Substitutions in a nanobody against a DUF4406 domain-containing protein

The target is a DUF4406 domain-containing protein from unclassified Caudoviricetes. Its sequence, possibly a single domain, is: MIIYLAGKITGNPEYRKQFAAAKAELEAEGHIVLNPAELPEGMSPAAYMRICFAMIDTADELRVIRGWERSSGATLEVPYCIYIGKPVRNVYGQRVGVGVE

The site is a largely helical surface with an adjoining loop. The binder is a 120-residue nanobody, numbered sequentially rather than by an antibody scheme, and starts as: QVQLQESGGGLVQPGGSLRLSCAASGSLSGLYVMGWYRQTPGNQRELVATISRIGFRHYADSLKGRFTISRENAENTVYLQMNSLKPEDTAIYYCKYNSLGRDFQIYEYWGQGTQVTVSS

Modelled complex:
Amino acid sequence: MIIYLAGKITGNPEYRKQFAAAKAELEAEGHIVLNPAELPEGMSPAAYMRICFAMIDTADELRVIRGWERSSGATLEVPYCIYIGKPVRNVYGQRVGVGVE
Amino acid sequence: QVQLQESGGGLVQPGGSLRLSCAASGSLSGLYVMGWYRQTPGNQRELVATISRIGFRHYADSLKGRFTISRENAENTVYLQMNSLKPEDTAIYYCKYNSLGRDFQIYEYWGQGTQVTVSS
Repeated sequence: MIIYLAGKITGNPEYRKQFAAAKAELEAEGHIVLNPAELPEGMSPAAYMRICFAMIDTADELRVIRGWERSSGATLEVPYCIYIGKPVRNVYGQRVGVGVE
Repeated sequence: QVQLQESGGGLVQPGGSLRLSCAASGSLSGLYVMGWYRQTPGNQRELVATISRIGFRHYADSLKGRFTISRENAENTVYLQMNSLKPEDTAIYYCKYNSLGRDFQIYEYWGQGTQVTVSS
């Protein structure tokens, strides 16, 4: 599968390690990983979000990294996936959240 | 522009219940999420629960089962039902509205907070 990683980058000094570890585990399972932590530094927040939403649209599934709930970006990316019917799981493959009304 | 008005906080005995409300004014359209965060002195605001425009809900793992988030569509109001309250739930509870604009800017709005105190 193509998997997009969502998690907290801004204000998280450990983000490179967290995203790299999650990517490595998923690649070992044979997945292609779209990793926003590898994007170049220095773009505007809107530029990052535009690129990230294009990655999400391309991915088969979104996986959240622990602590994603503190990320303004990830907390929008998750319900976006739910709205378009794209699976959202944690890095262990377990579903995230509770149903749609 | 979105404005948030919180209510329902107060003093309650352990084991008690409270229902918090957050009314959002303004135009709520597009991709957005509303939720509750809480904060104790000297700590970061931590997630309690979120609910999306279409009703997708997420809870902090430690609070699942005791707290329920819900939404009243007609009034743009989000509720947090808090049951079996413990002294460790004492905090300022903040309503948050988070949206993605057509320009891909993230817009965040916070309420002013409502105090919940659980004490005998």

The binder's CDR3 lies over target Ala46, Met49, Arg50, Phe53, Ser72 and Leu76, while CDR2 meets target Trp68, Glu69, Ile82 and the loop around Val98. All structures and binding outcomes here are computed predictions, not measurements. Each variant is built on, and compared with, the current lead, initially the starting design.

S52L enlarges a CDR2 serine that only grazes target Pro79. The variant shows reduced predicted binding. The leucine reaches target Trp68, but binder Tyr37 loses its hydrogen bond to the target Glu69 backbone, and binder Ile54 leaves target Tyr83 and Val100. The added bulk may shift the binder.

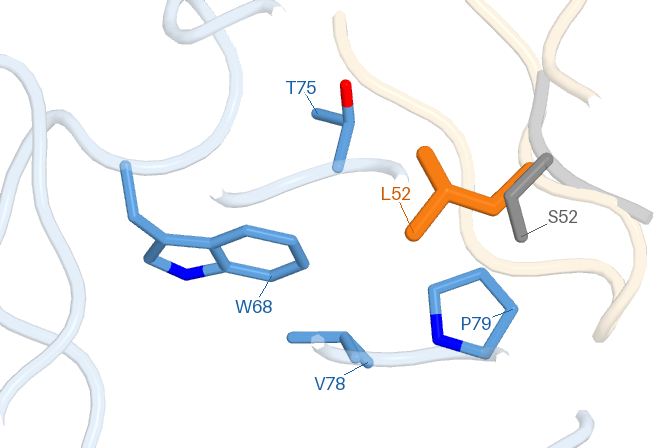
S52L near target Trp68, Thr75, Val78 and Pro79, with the old binder overlaid on the new pose (old side chain gray, new orange, target blue). Each close-up shows one of several predicted models, with close polar atoms joined by dashes; the discussion ignores those that don't recur across predictions.

F104Y adds a hydroxyl to the CDR3 ring lying against target Ala46, Met49, Arg50 and Phe53. It seems to leave predicted affinity intact and is not adopted. Tyrosine keeps the same partners, suggesting that the shared ring does the work.

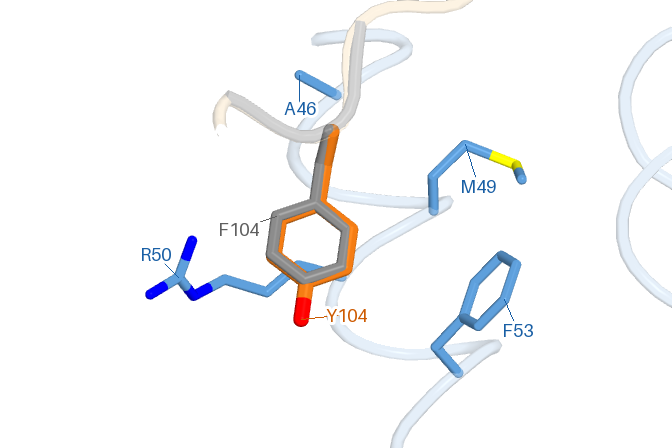
F104Y beside target Ala46, Met49, Arg50 and Phe53.

I54D/F104Y repeats that substitution and puts a charge in place of the CDR2 isoleucine touching target Ile82, Tyr83 and Val100. The pair is predicted to leave binding about the same, so the current lead stays. Aspartate hardly reaches the target, which implies that the isoleucine's packing is dispensable.

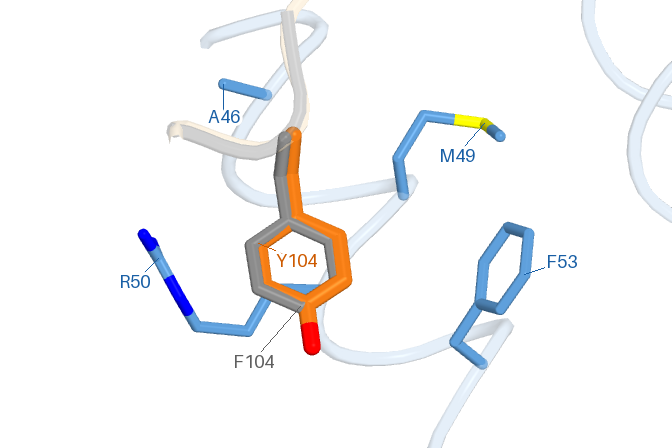
F104Y, from I54D/F104Y, with target Ala46, Met49, Arg50 and Phe53.

I51V/I106Q changes binder Ile51, which has no stable target contact, and Ile106, which rests on target Met49, Ser72 and Leu76. Computed binding worsens, and the pair is dropped. Glutamine keeps those neighbors and adds a hydrogen bond to the target Ser72 backbone. Burying its amide may cost more than the bond returns, though the valine could also be responsible.

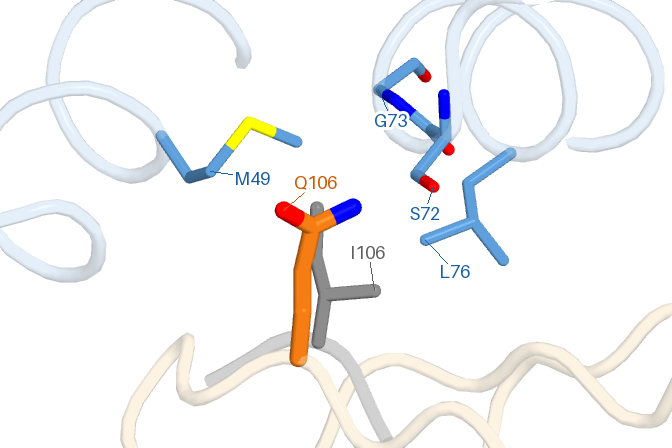
I106Q among target Met49, Ser72, Gly73 and Leu76.

S99W/L100E replaces binder Ser99, which brushes target Leu76, and binder Leu100, which sits against target Phe53. The flag here is a large predicted affinity loss, and neither is kept. The complex cannot be placed reliably, so new contacts are unknown. Crowding by tryptophan and a charge beside hydrophobic residues are both plausible causes.

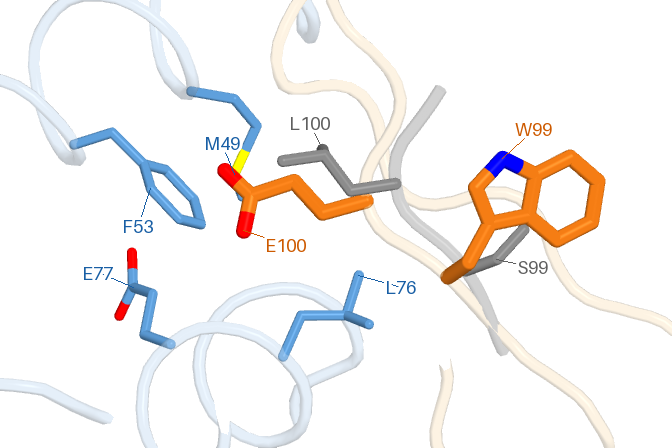
S99W/L100E overlaid on the earlier pose, with target Met49, Phe53, Leu76 and Glu77.

D103S removes a CDR3 charge at the fringe of target Ala46 and Arg50. The modeled complex suggests no real change in binding, and the current lead stands. Serine is equally peripheral, so the aspartate probably gains little from the nearby arginine.

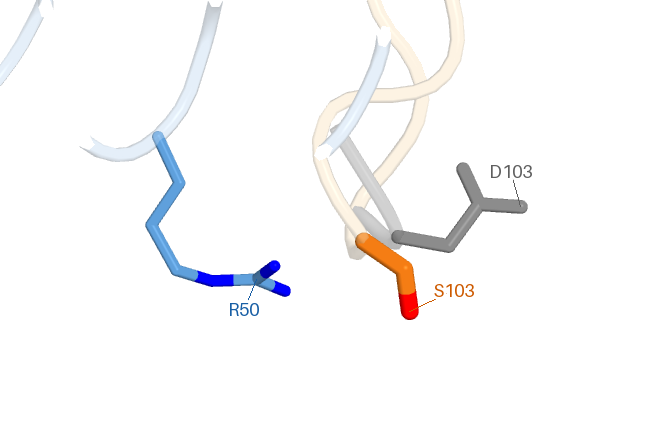
D103S near target Arg50.

N98I/F104Y combines the tyrosine with replacement of binder Asn98, which touches target Leu76 and hydrogen bonds to target Thr75 and the Ser72 backbone. The variant shows improved predicted binding and becomes the current lead. Isoleucine gives up those bonds and lies against target Thr75 and Leu76, and binder Leu100 now meets that leucine too. Since F104Y alone is neutral, N98I is the likelier contributor, perhaps because an aliphatic side chain suits this hydrophobic surface.

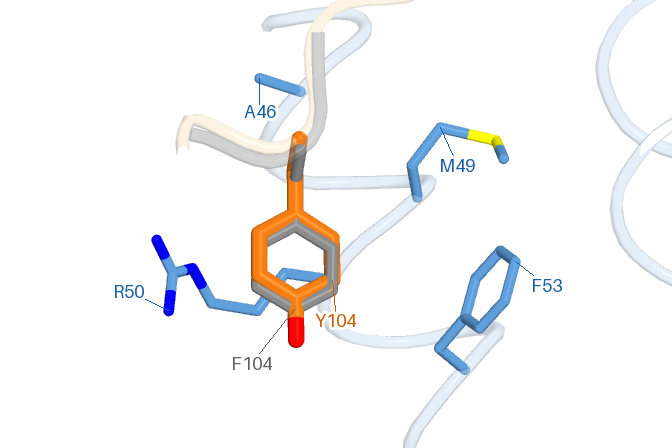
F104Y, from N98I/F104Y, with target Ala46, Met49, Arg50 and Phe53.

R57L changes the CDR2 arginine whose backbone hydrogen bonds to that of target Val98. It seems to diminish predicted affinity sharply and is discarded. Leucine retains the bond and adds packing against the same valine, so the contacts do not explain the loss.

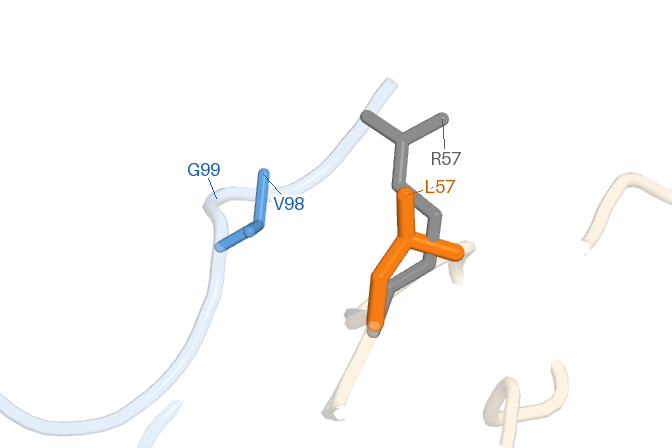
R57L beside target Val98 and Gly99.

S52A/H58W alters binder Ser52, now resting on target Pro79, and binder His58, which contacts target Trp68 and hydrogen bonds to Glu69. The pair is predicted to make a better binder, and both substitutions join the current lead. Alanine stays on the proline, while tryptophan loses the hydrogen bond but spans target Trp68, Glu69 and Thr75. The broader ring, the small nonpolar alanine or both may help.

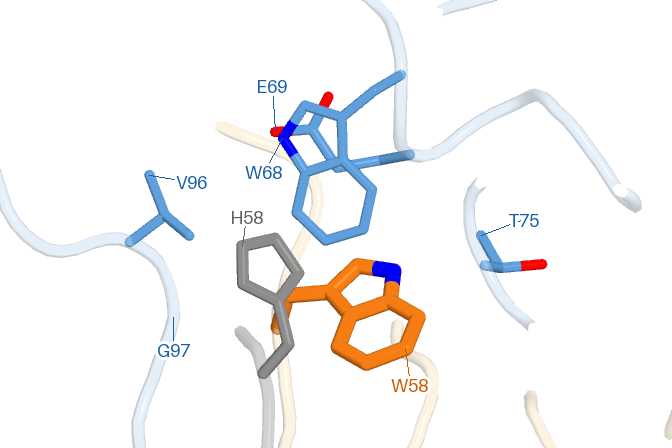
H58W with target Trp68, Glu69, Thr75, Val96 and Gly97.

L100Y/Y104I changes binder Leu100, on target Met49, Phe53 and Leu76, and binder Tyr104, on target Ala46, Met49, Arg50 and Phe53. Computed binding worsens greatly, and the pair is rejected. No dependable binding geometry emerges. The aliphatic and aromatic side chains apparently cannot trade places, although either substitution alone might cause the loss.

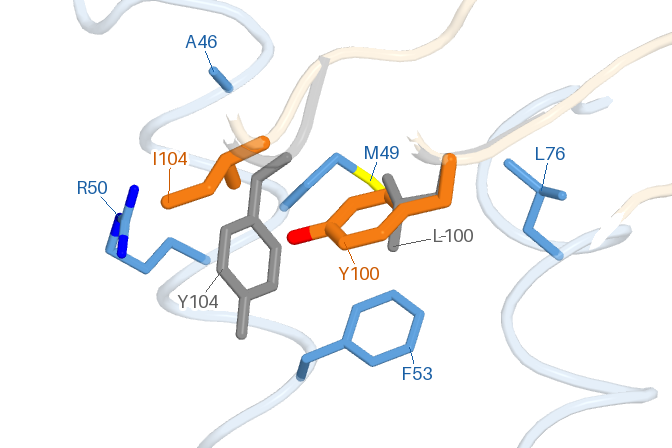
L100Y/Y104I overlaid on the earlier pose, with target Ala46, Met49, Arg50, Phe53 and Leu76.

F56Y/I98F enlarges binder Phe56, nestled against target Val78, Ile82 and the Val96 to Gly99 loop, and binder Ile98, now on target Ser72 and Leu76. The prediction flags a large affinity loss, so the current lead stays. Tyrosine hydrogen bonds to the target Val96 backbone and phenylalanine adds target Thr75, but binder Leu31 in CDR1 loses target Phe53 and Leu76. Either larger residue may wedge the surfaces apart.

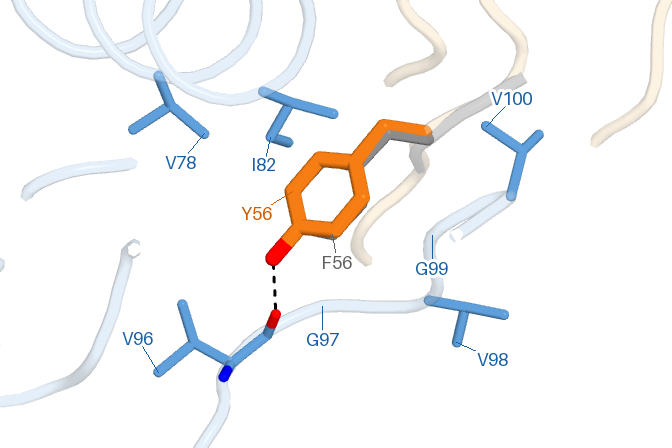
F56Y with target Val78, Ile82 and Val96 through Val100.

D103G removes the binder side chain that skims target Ala46 and Arg50. The modeled complex suggests essentially unchanged binding, and glycine is not retained. Contact remains marginal, as with serine, pointing to a tolerant position.

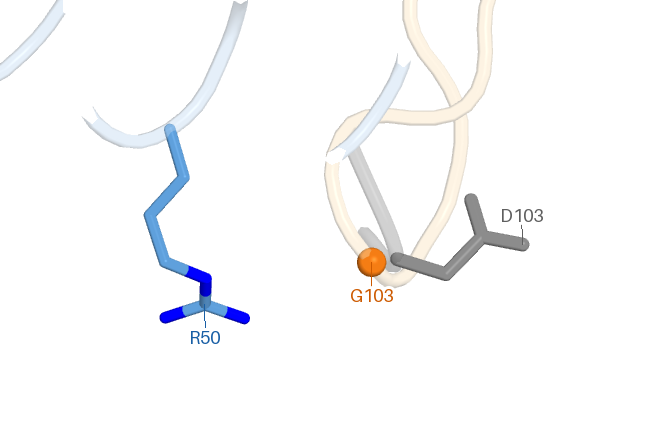
D103G near target Arg50.

S99G trims the CDR3 serine that lightly touches target Leu76. The variant shows improved predicted binding and becomes the current lead. Glycine adds no contact and binder Leu100 loses target Met49, so the contacts offer no explanation. Glycine may permit a more comfortable backbone conformation between binder Ile98 and Leu100.

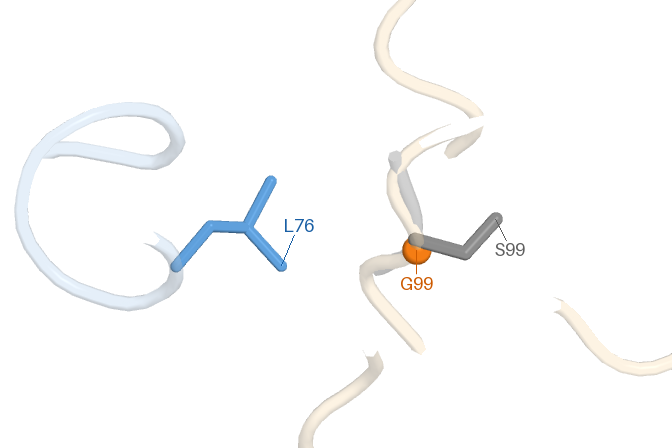
S99G near target Leu76.

I98V/Y104R shortens binder Ile98, on target Ser72 and Leu76, and replaces the binder ring on target Ala46, Met49, Arg50 and Phe53. The pair seems to diminish predicted affinity and is set aside. Valine keeps its partners, whereas arginine loses target Met49 and Phe53. That lost packing, or a positive charge beside target Arg50, may be to blame, but the valine's effect is not isolated.

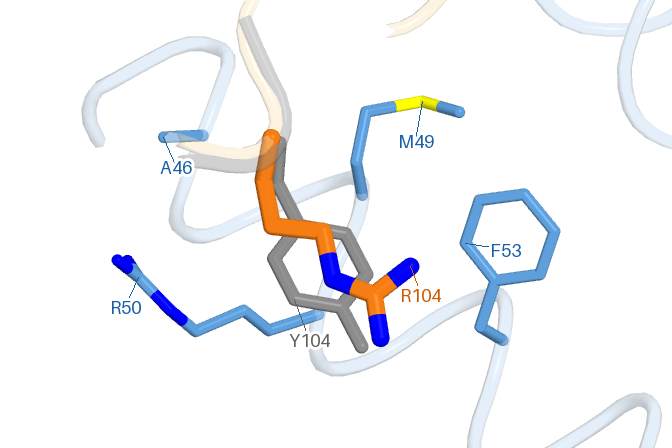
Y104R with target Ala46, Met49, Arg50 and Phe53.

R57P replaces the binder arginine that leans on target Val98 and pairs with its backbone. It is predicted to give a poorer binder, so arginine stays. Proline, which has no backbone NH, keeps the packing but loses the hydrogen bond. This cannot be the whole explanation at this position, since leucine keeps the bond and suffers a larger drop. The arginine side chain itself probably matters.

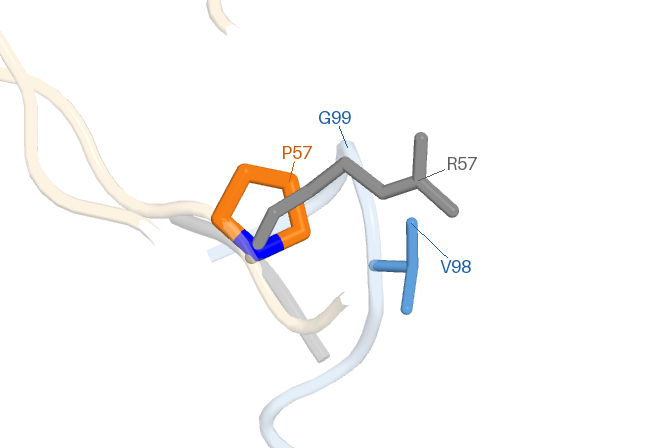
R57P beside target Val98 and Gly99.

G55E/Y104V changes binder Gly55, at the edge of target Val98 and Gly99, and again removes the binder ring spanning target Ala46 to Phe53. Computed binding worsens, and neither is carried forward. Glutamate remains peripheral, while valine falls short of target Phe53 and binder Leu100 loses target Leu76. Thinner hydrophobic coverage is a likely cause, though glutamate may contribute.

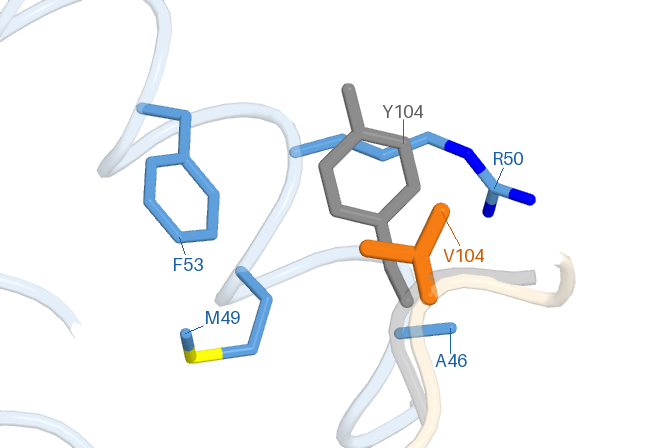
Y104V with target Ala46, Met49, Arg50 and Phe53.

I54N/G55N places amides at binder Ile54, on target Ile82 and Tyr83, and at binder Gly55, which grazes the target loop. The prediction flags little or no effect on affinity, leaving the current lead in place. Binder Asn54 contacts target Val100 instead, and Asn55 stays marginal. As with aspartate, the isoleucine's packing appears expendable.

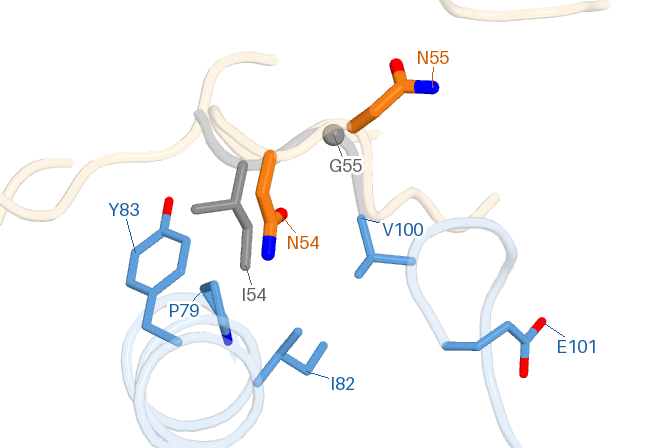
I54N/G55N near target Pro79, Ile82, Tyr83, Val100 and Glu101.

L100P/I106S replaces binder Leu100, on target Phe53 and Leu76, and binder Ile106, on target Met49, Ser72 and Leu76. Modeling suggests much looser binding, and the pair is dropped. The pose is too uncertain to interpret. Proline may distort CDR3, and serine would offer much less nonpolar surface.

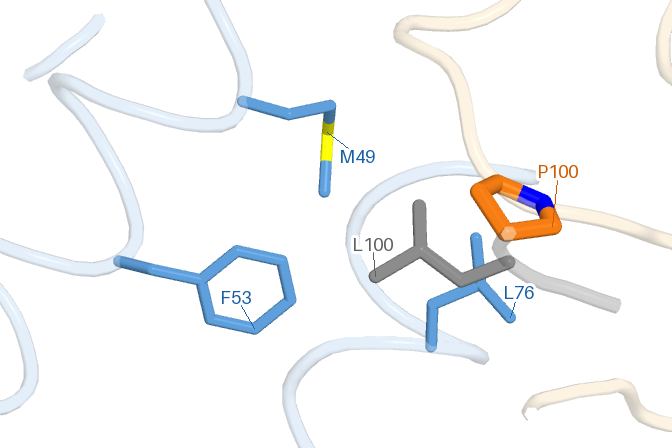
L100P with target Met49, Phe53 and Leu76.

The best design overall carries S52A/H58W/N98I/S99G/F104Y. It has a confidently modeled interface and is predicted to bind far better than the starting nanobody. Its sequence is: QVQLQESGGGLVQPGGSLRLSCAASGSLSGLYVMGWYRQTPGNQRELVATIARIGFRWYADSLKGRFTISRENAENTVYLQMNSLKPEDTAIYYCKYIGLGRDYQIYEYWGQGTQVTVSS

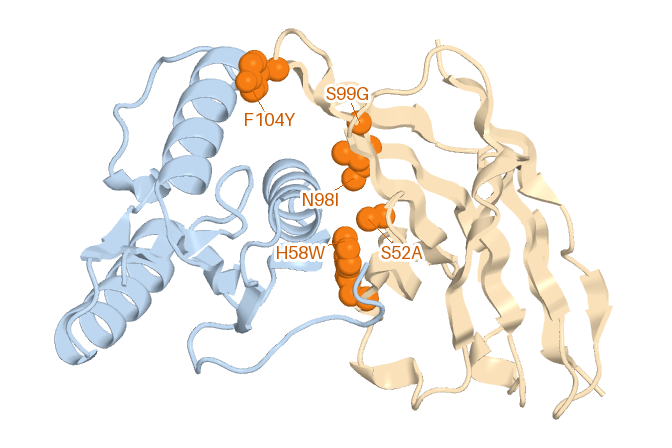
The whole final complex, with the target pale blue, the binder pale orange and side chains that differ from the start as orange spheres.

For this target, the predictions favor hydrophobic coverage of its Met49, Phe53 and Leu76, supplied by binder Leu31, Ile98, Leu100, Ile106 and either phenylalanine or tyrosine at 104, with glycine at binder position 99. In CDR2 they favor a small Ala52 together with a broad Trp58, and retention of Arg57 along the target loop. Binder Phe56 packs extensively against that loop and is reasonable to keep, while binder positions 54, 55 and 103 accept some polar replacements.

The predictions disfavor leucine at binder position 52, leucine or proline at 57, and enlarging 56 and 98 together. They also disfavor the combinations that remove the ring at 104 or put charged or polar residues at 100 or 106, although those effects are not isolated. An added hydrogen bond is no guarantee of better predicted binding here, and well-fitted nonpolar packing appears the better guide.